# An antibody Fv against a DUF1840 protein

The starting design is an antibody Fv that sits across several strands and adjoining loops of a DUF1840 domain-containing protein from Burkholderiaceae. Every structure here is modeled, and every verdict on binding is a prediction drawn from such models, not a measurement.

Target: MVVTFRSSAAPDIVMLRDLAHYLLGLVGKTLDVRGVILADELPGAITRLEQAIREDTARENAHERSTRMLHTDDPPHPGELAQRAWPLLDMMREACKQGRNVMWVM

Starting design: VH: EVQLVQSGAEVKKPGSSVKVSCKASGGSSRIYIISWVRQAPGQGLEWMGGIFAEFGEANYAQKFQGRVTITADESTSTAYMELSSLRSEDTAVYYCAREDILAPDSHSWGQGTLVTVSS VL: NFMLTQPHSVSESPGKTVTISCTRSSGDIENYYVYWYQQRPGSAPTTVIYRNYYRASGVPDRFSGSIDSSSNSASLTISGLKTEDEADYYCQSDGEEQLSQVFGGGTKLTVL

Predicted starting complex, target first:
């Protein structure tokens, strides 16, 4: 089952239900048949999502360094959450800039 | 509470078009769905299509695809349904219904618009 | 797509309780909203229950909605039945495509 995120500020985003449920949970929303992140909620939601992404990325890079041992001075890389959440984060940032809501429908 | 007022009854000839309006009053949300539902004489309710008002994007029942156009004008709080290539079997009462996504207890129906298609 | 099946008619005496069922033929009913509408002859439908369980504004608390996941069905229950409850009742649920809706065939409630 898929969830479609929509905003007048950006193209639609389609993702699987489990990812949508997880990302909405990070920003303090519960997945339902349909719902909204209001424009005035977006600054806080963006901050929460960015924080979760930073924490996930730090955990993944710390684990990789621990298992690879210090063979190179590799720069940090984006974690899996950063890559999978990026389309929604980008939509939320653009909607916030334009004062627009973000809606989802199942 | 949101009240929906529809345009008046119409008598149309086969092959023509009808455009029914649905004006909302008393609503404060801009995040709502308008659905268009018809009821032929003695029959049940039949979904024709709907629109997310904020986006102006509509979806239609396959039966009406190509003949129906649903639009919304946020500035006037009015939705429209236009049905083309009318036939006698399109004689029905046409209803609009509205759901505010953040205030779903205000889900309401218009009074209905009788469209009669005859020669 | 899918069907919502309602009994064609139900009847019961004033003061009693009636339950009208609405069975979804495919897709888990708990993943979608169910609405219940009342329609008196010659009148527009009015919303009784929205989003499975909740009474619309002005609807008496003797009306209630429920979901039974095991039978993939919704129910409208009317207790303390009154003669003015005599009407057609429709369930409606979301389709699998965005905005799409499916209506049950309607149930005529007679109060004897």

Numbering is sequential along each chain, without an antibody scheme. The heavy-chain CDR-H2 loop lies over the target's Arg6, Met103 and Val105, while CDR-H1 approaches its Arg100 and Asn101. CDR-H3 follows the target from Arg34 to Leu38 and joins the light chain in surrounding that arginine. Each step modifies the best design so far, called the parent sequence.

## The surfaces around target Arg34 and Met103

Step 1 combines heavy-chain Phe52→His with light-chain Tyr32→Phe and Tyr33→Phe. In short, the prediction is far worse. In the parent sequence, heavy-chain Phe52 rests on target Arg6, Met103 and Val105. Light-chain Tyr32 touches target Met1, and light-chain Tyr33 lies along target Asp32, Val33 and Arg34, hydrogen bonding to the aspartate. The variant cannot be placed reliably, so we can only infer a cost from the more polar histidine or the missing hydroxyls.

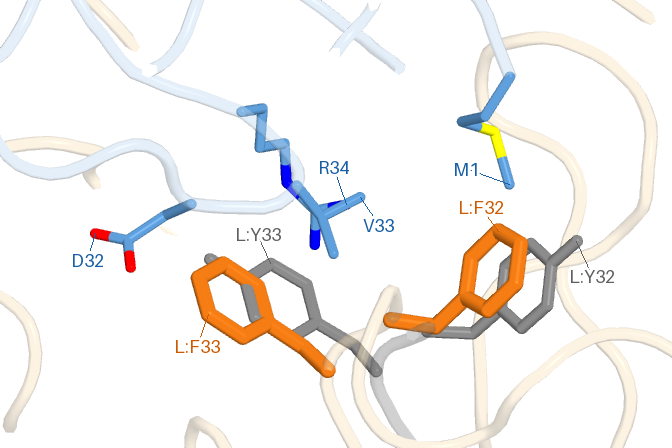
Light-chain Tyr33→Phe and Tyr32→Phe, with old side chains gray, new ones orange, and target Met1, Asp32, Val33 and Arg34 blue. In every panel, a dashed line is a polar contact in that particular model; the text counts only contacts that most of the models share.

Step 2 assesses heavy-chain Phe55→Glu, Glu99→Trp and Ile101→Tyr; the binder is predicted to fall far short of the parent sequence. Originally, the phenylalanine covers target Arg6, Ser7, Ser8 and Met103, the glutamate forms a salt bridge with target Arg34, and the isoleucine lies along target Arg34 to Val36. No dependable pose emerges. Removing a charge partner while crowding two large rings beside that arginine is a plausible cause, though none of the substitutions is isolated.

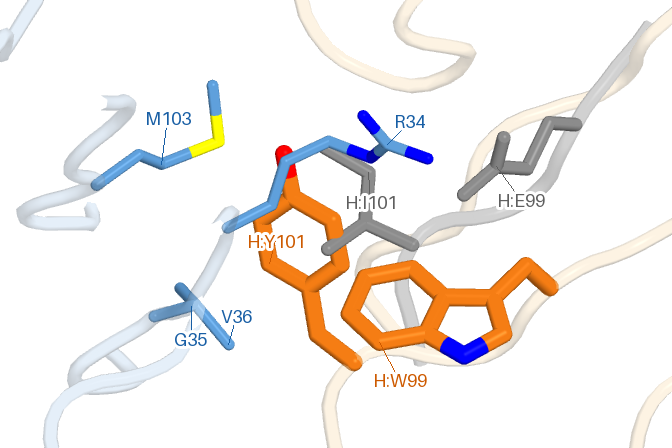
Heavy-chain Ile101→Tyr and Glu99→Trp beside target Arg34, Gly35, Val36 and Met103.

In step 3, predicted binding by the variant with heavy-chain Phe52→Glu and light-chain Tyr35→Glu trails that of the parent sequence. Heavy-chain Glu52 still touches target Met103 but gives up target Arg6 and Val105. Light-chain Tyr35 hydrogen bonds to target Arg34, whereas its replacement finds no lasting partner. An acid near an arginine apparently needs the right reach and direction to make up for a lost ring.

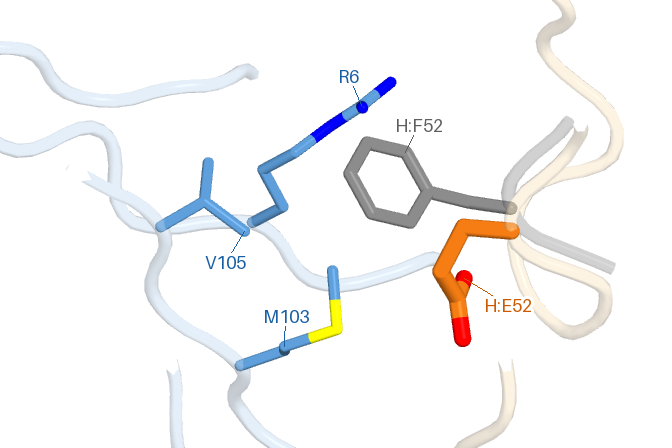
Heavy-chain Phe52→Glu with target Arg6, Met103 and Val105.

Step 4 introduces heavy-chain Ile31→Asn with light-chain Arg51→Tyr and Gln98→Thr. With the parent sequence as the baseline, these sharply lower predicted affinity and leave the pose uncertain. Beforehand, the isoleucine touches target Val36 and Asn101, and the glutamine hydrogen bonds to target Thr4 while leaning on target Val105. Removing light-chain Arg51 might ease repulsion from target Arg34, but any such benefit seems outweighed, perhaps by threonine's shorter reach.

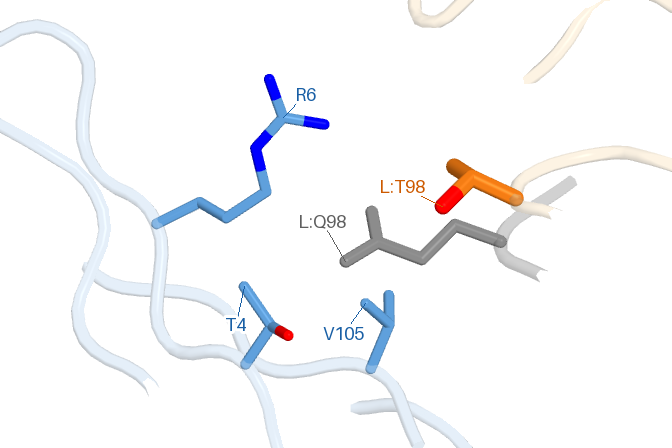
Light-chain Gln98→Thr with target Thr4, Arg6 and Val105.

## The CDR-H2 loop

Step 5 makes heavy-chain Phe55→Leu and Glu57→Asp. If I had to sum up the prediction in a word, it would be better. Leucine keeps the ring's contacts with target Arg6, Ser7, Ser8 and Met103. The shorter aspartate retains the salt bridge to target Arg6, now also nestles against it, and no longer sits close to the negative target Asp12. Nearby, heavy-chain Glu54 gains a hydrogen bond to target Asn101. A closer fit and less repulsion may both contribute, and the pair enters the parent sequence.

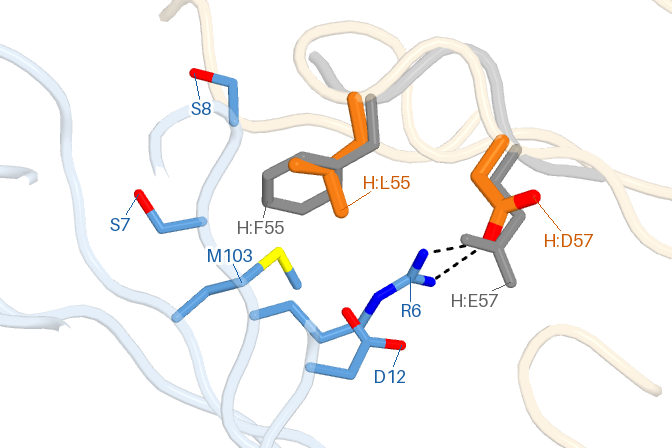
Heavy-chain Phe55→Leu and Glu57→Asp with target Arg6, Ser7, Ser8, Asp12 and Met103.

Step 6 tests heavy-chain Glu54→Ser and Leu55→Asn; the modeled binder greatly underperforms the parent sequence and has no trustworthy pose. Serine may be too short to keep the glutamate's hydrogen bond to target Asn101. Asparagine is about leucine's size, but its polar amide probably suits target Met103 less well.

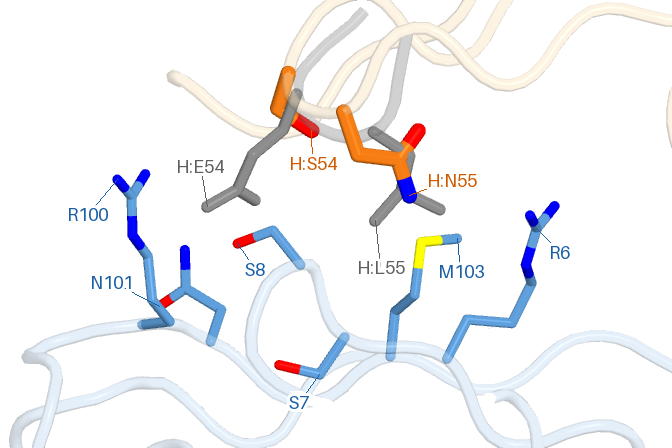
Heavy-chain Leu55→Asn and Glu54→Ser, laid onto the earlier pose, near target Arg6, Asn101 and Met103.

In step 7, computed binding by the heavy-chain Glu54→Arg variant falls far behind that of the parent sequence. This time a single substitution is responsible, although its contacts cannot be established. The charge reversal likely disrupts the hydrogen bond to target Asn101 and brings a positive group toward target Arg100.

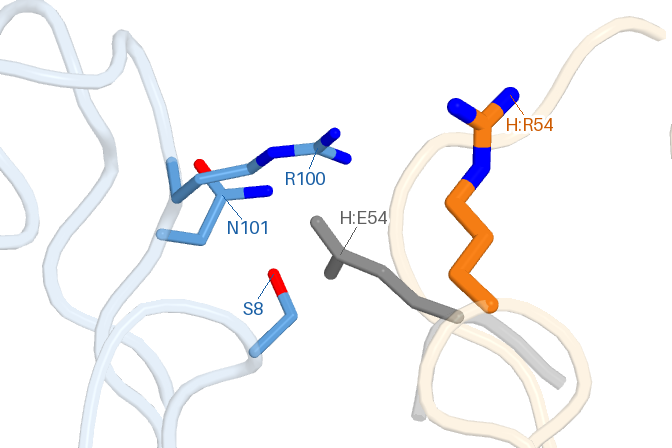
Heavy-chain Glu54→Arg, laid onto the earlier pose, with target Ser8, Arg100 and Asn101.

## The edges of the heavy-chain footprint

Step 8, heavy-chain Arg30→Ser, keeps predicted affinity at about the level of the parent sequence. The arginine sits near the similarly charged target Arg100, whereas serine only grazes target Asn101. Removing that apparent repulsion seems to achieve little by itself, and the substitution is not carried forward.

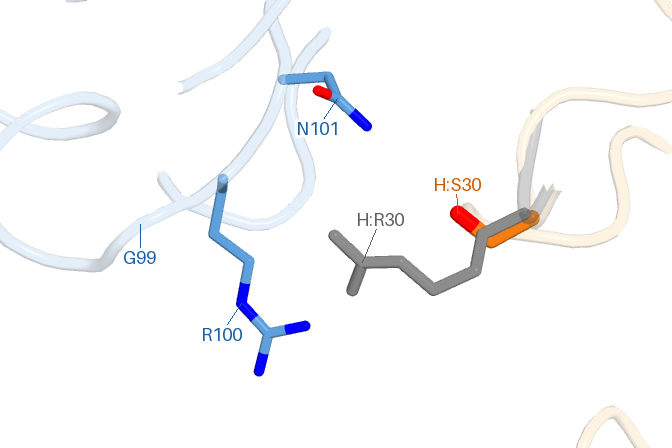
Heavy-chain Arg30→Ser near target Gly99, Arg100 and Asn101.

Step 9 is heavy-chain Pro104→Leu, and the prediction, in a word, is better. Neither residue holds a steady contact with the target, so the contacts do not explain the gain. Proline restricts the backbone, and replacing it may let CDR-H3 settle differently. Leucine joins the parent sequence.

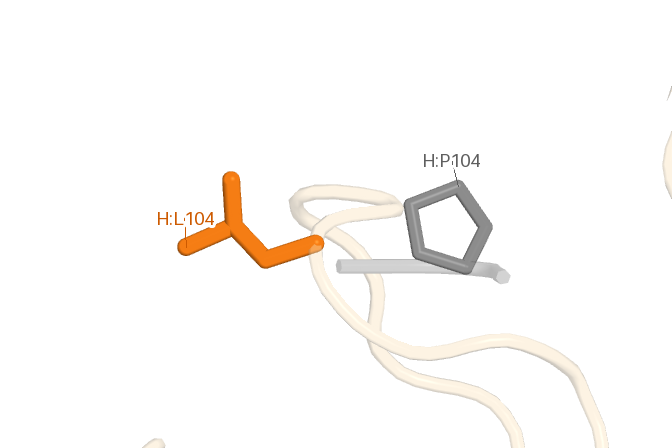
Heavy-chain Pro104→Leu, with the old binder laid onto the new pose and no target residue close enough to draw.

## The light-chain contacts and their neighbors

Step 10 assesses light-chain Asp94→Glu; the binder is expected to underperform the parent sequence. Both acids form a salt bridge with target Arg34, so no lost contact accounts for the drop. Perhaps the extra methylene fits awkwardly among the side chains surrounding that arginine.

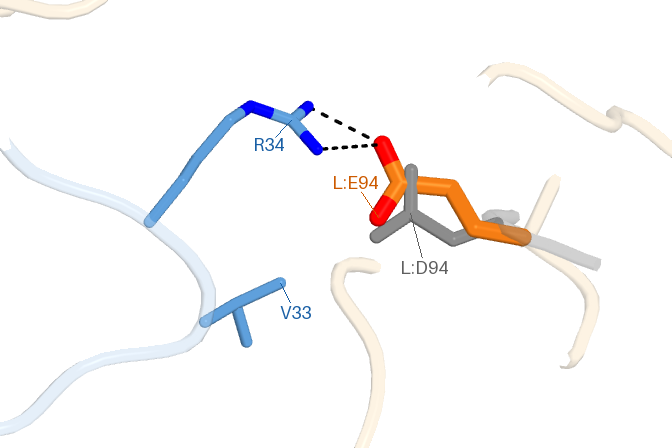
Light-chain Asp94→Glu with target Val33 and Arg34.

Step 11 combines heavy-chain Leu102→Glu with light-chain Asn31→Lys and Tyr33→Met. Predicted binding trails that of the parent sequence by a wide margin. The glutamate keeps leucine's contact with target Leu38 but loses target Val36, while the lysine touches target Met1, as the asparagine does. Methionine retains only target Val33, giving up tyrosine's hydrogen bond to target Asp32 and its packing against target Asp32 and Arg34. Heavy-chain Phe52 also slips off target Arg6. Both the lost tyrosine and the new charge on a nonpolar patch are reasonable suspects.

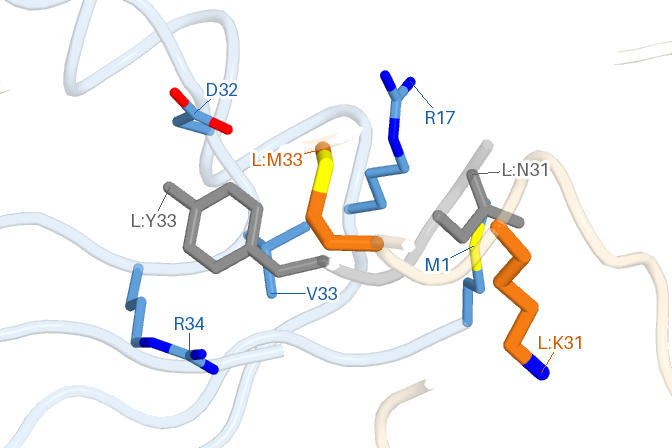
Light-chain Tyr33→Met and Asn31→Lys with target Met1, Arg17, Asp32, Val33 and Arg34.

Relative to the parent sequence, light-chain Gln98→Pro in step 12 lowers modeled affinity. By now the glutamine hydrogen bonds to target Arg6 and rests on target Val105. Proline keeps neither contact, and heavy-chain Ile101 loses its hold on target Val36. The position seems to need a side chain that can reach across with a polar tip.

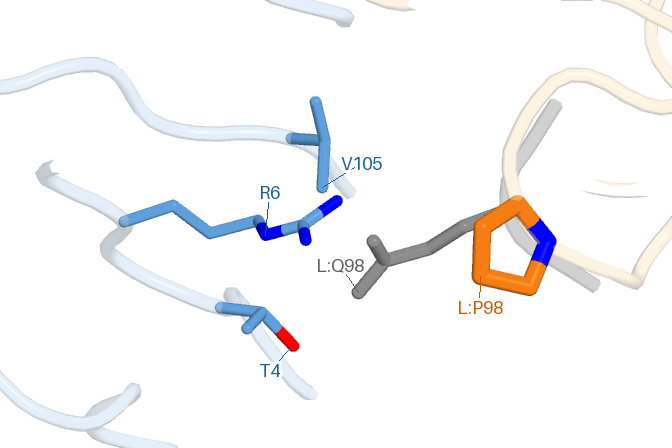
Light-chain Gln98→Pro with target Thr4, Arg6 and Val105.

Step 13 joins heavy-chain Leu55→Pro and Glu99→Trp to light-chain Tyr33→Val. Summed up briefly, the prediction is much worse, with no convincing pose. Proline may distort the loop where leucine covers target Arg6 and Met103. Tryptophan cannot form the salt bridge to target Arg34, and valine lacks the ring and hydroxyl that tyrosine offers target Asp32. Any of these could contribute.

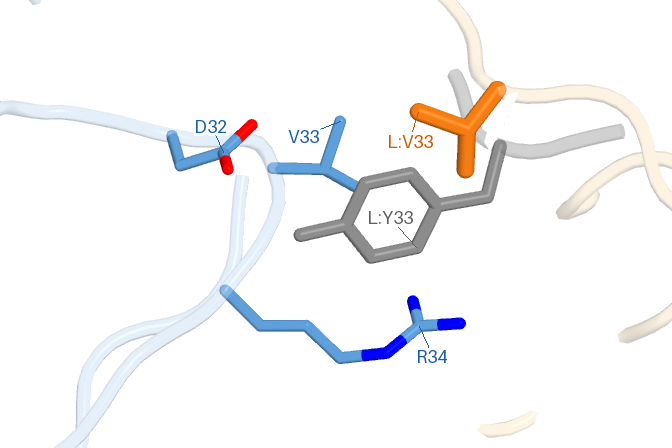
Light-chain Tyr33→Val, laid onto the earlier pose, with target Asp32, Val33 and Arg34.

## The heavy chain over target Val36 and Leu38

Step 14 assesses heavy-chain Arg30→Ser, Ile31→Asn and Leu102→Ala; the binder is predicted to outperform the parent sequence, and all three are kept. Local contacts actually become lighter. Serine skims target Asn101, asparagine brushes target Val36, Asn101 and Met103, and alanine scarcely reaches target Val36 and Leu38. Heavy-chain Ile101 also leaves target Val36.

Meanwhile, heavy-chain Glu54 gains packing and a salt bridge with target Arg100, plus a hydrogen bond to the backbone of target Asn101. Smaller side chains and one less positive charge may allow this closer approach. Since the serine alone is neutral in step 8, the gain probably needs at least one of its companions. The asparagine is tolerated here, which hints that step 4 suffers from its light-chain substitutions, although the background differs.

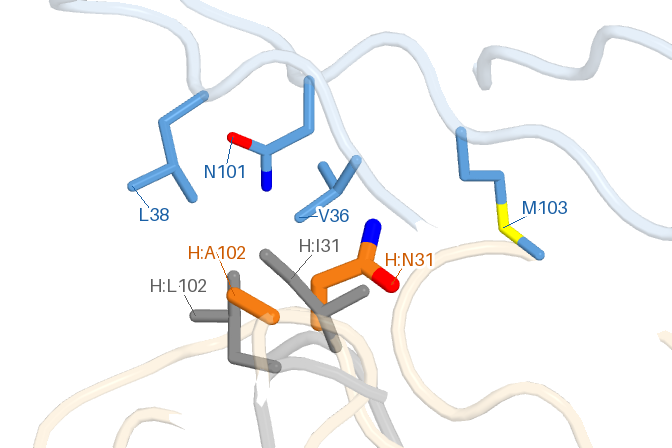
Heavy-chain Ile31→Asn and Leu102→Ala with target Val36, Leu38, Asn101 and Met103.

In step 15, predicted binding with heavy-chain Ile101→Gln and Leu104→Ile falls below that of the parent sequence. Heavy-chain Ile101 sits against target Gly35 and Met103, whereas glutamine only grazes target Arg34, Val36 and Met103. Heavy-chain position 104 loses a faint contact with target Leu38, though heavy-chain Ala102 now settles against that residue. Poorer nonpolar packing by the glutamine is a likely cost, but the two substitutions cannot be separated.

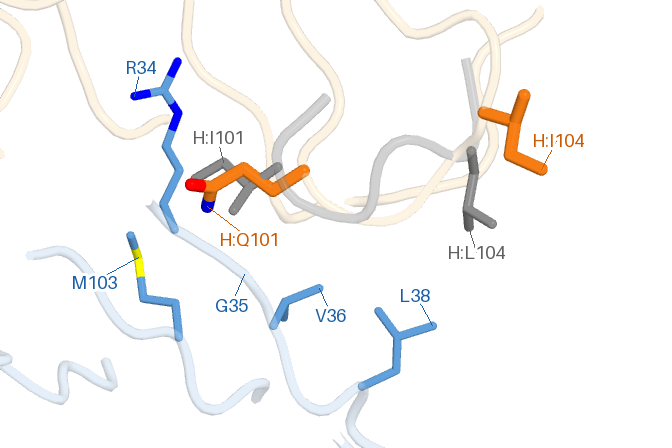
Heavy-chain Ile101→Gln and Leu104→Ile with target Arg34, Gly35, Val36, Leu38 and Met103.

## The whole interface

The best design comes from step 14. It carries heavy-chain Arg30→Ser, Ile31→Asn, Phe55→Leu, Glu57→Asp, Leu102→Ala and Pro104→Leu, with the light chain unchanged. Its interface is modeled with confidence, and its predicted binding is far better than that of the starting design.

Final design: VH: EVQLVQSGAEVKKPGSSVKVSCKASGGSSSNYIISWVRQAPGQGLEWMGGIFAELGDANYAQKFQGRVTITADESTSTAYMELSSLRSEDTAVYYCAREDIAALDSHSWGQGTLVTVSS VL: NFMLTQPHSVSESPGKTVTISCTRSSGDIENYYVYWYQQRPGSAPTTVIYRNYYRASGVPDRFSGSIDSSSNSASLTISGLKTEDEADYYCQSDGEEQLSQVFGGGTKLTVL

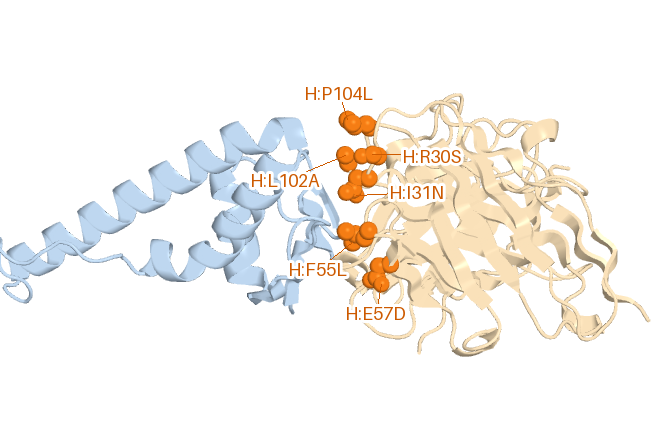
The final complex, with the target pale blue, the binder pale orange, and side chains that differ from the start as orange spheres.

The predictions favor well-placed acids facing this target's arginines. Target Arg34 pairs with heavy-chain Glu99 and light-chain Asp94, supported by light-chain Tyr33 and Tyr35. Target Arg6 meets heavy-chain Asp57 and the amide of light-chain Gln98. Target Arg100 pairs with heavy-chain Glu54 and the heavy-chain framework residue Glu74.

Between these charges, the models prefer nonpolar side chains at heavy-chain positions 52, 55 and 101, around target Met103. They accept smaller residues at heavy-chain positions 30, 31 and 102, and favor leucine over proline at heavy-chain position 104.

The clearest things to avoid are arginine at heavy-chain position 54, a longer acid at light-chain position 94 and proline at light-chain position 98, each of which lowers predicted affinity by itself. The combined substitutions also argue, less directly, against making the nonpolar center polar or stripping acids and tyrosines from around target Arg34.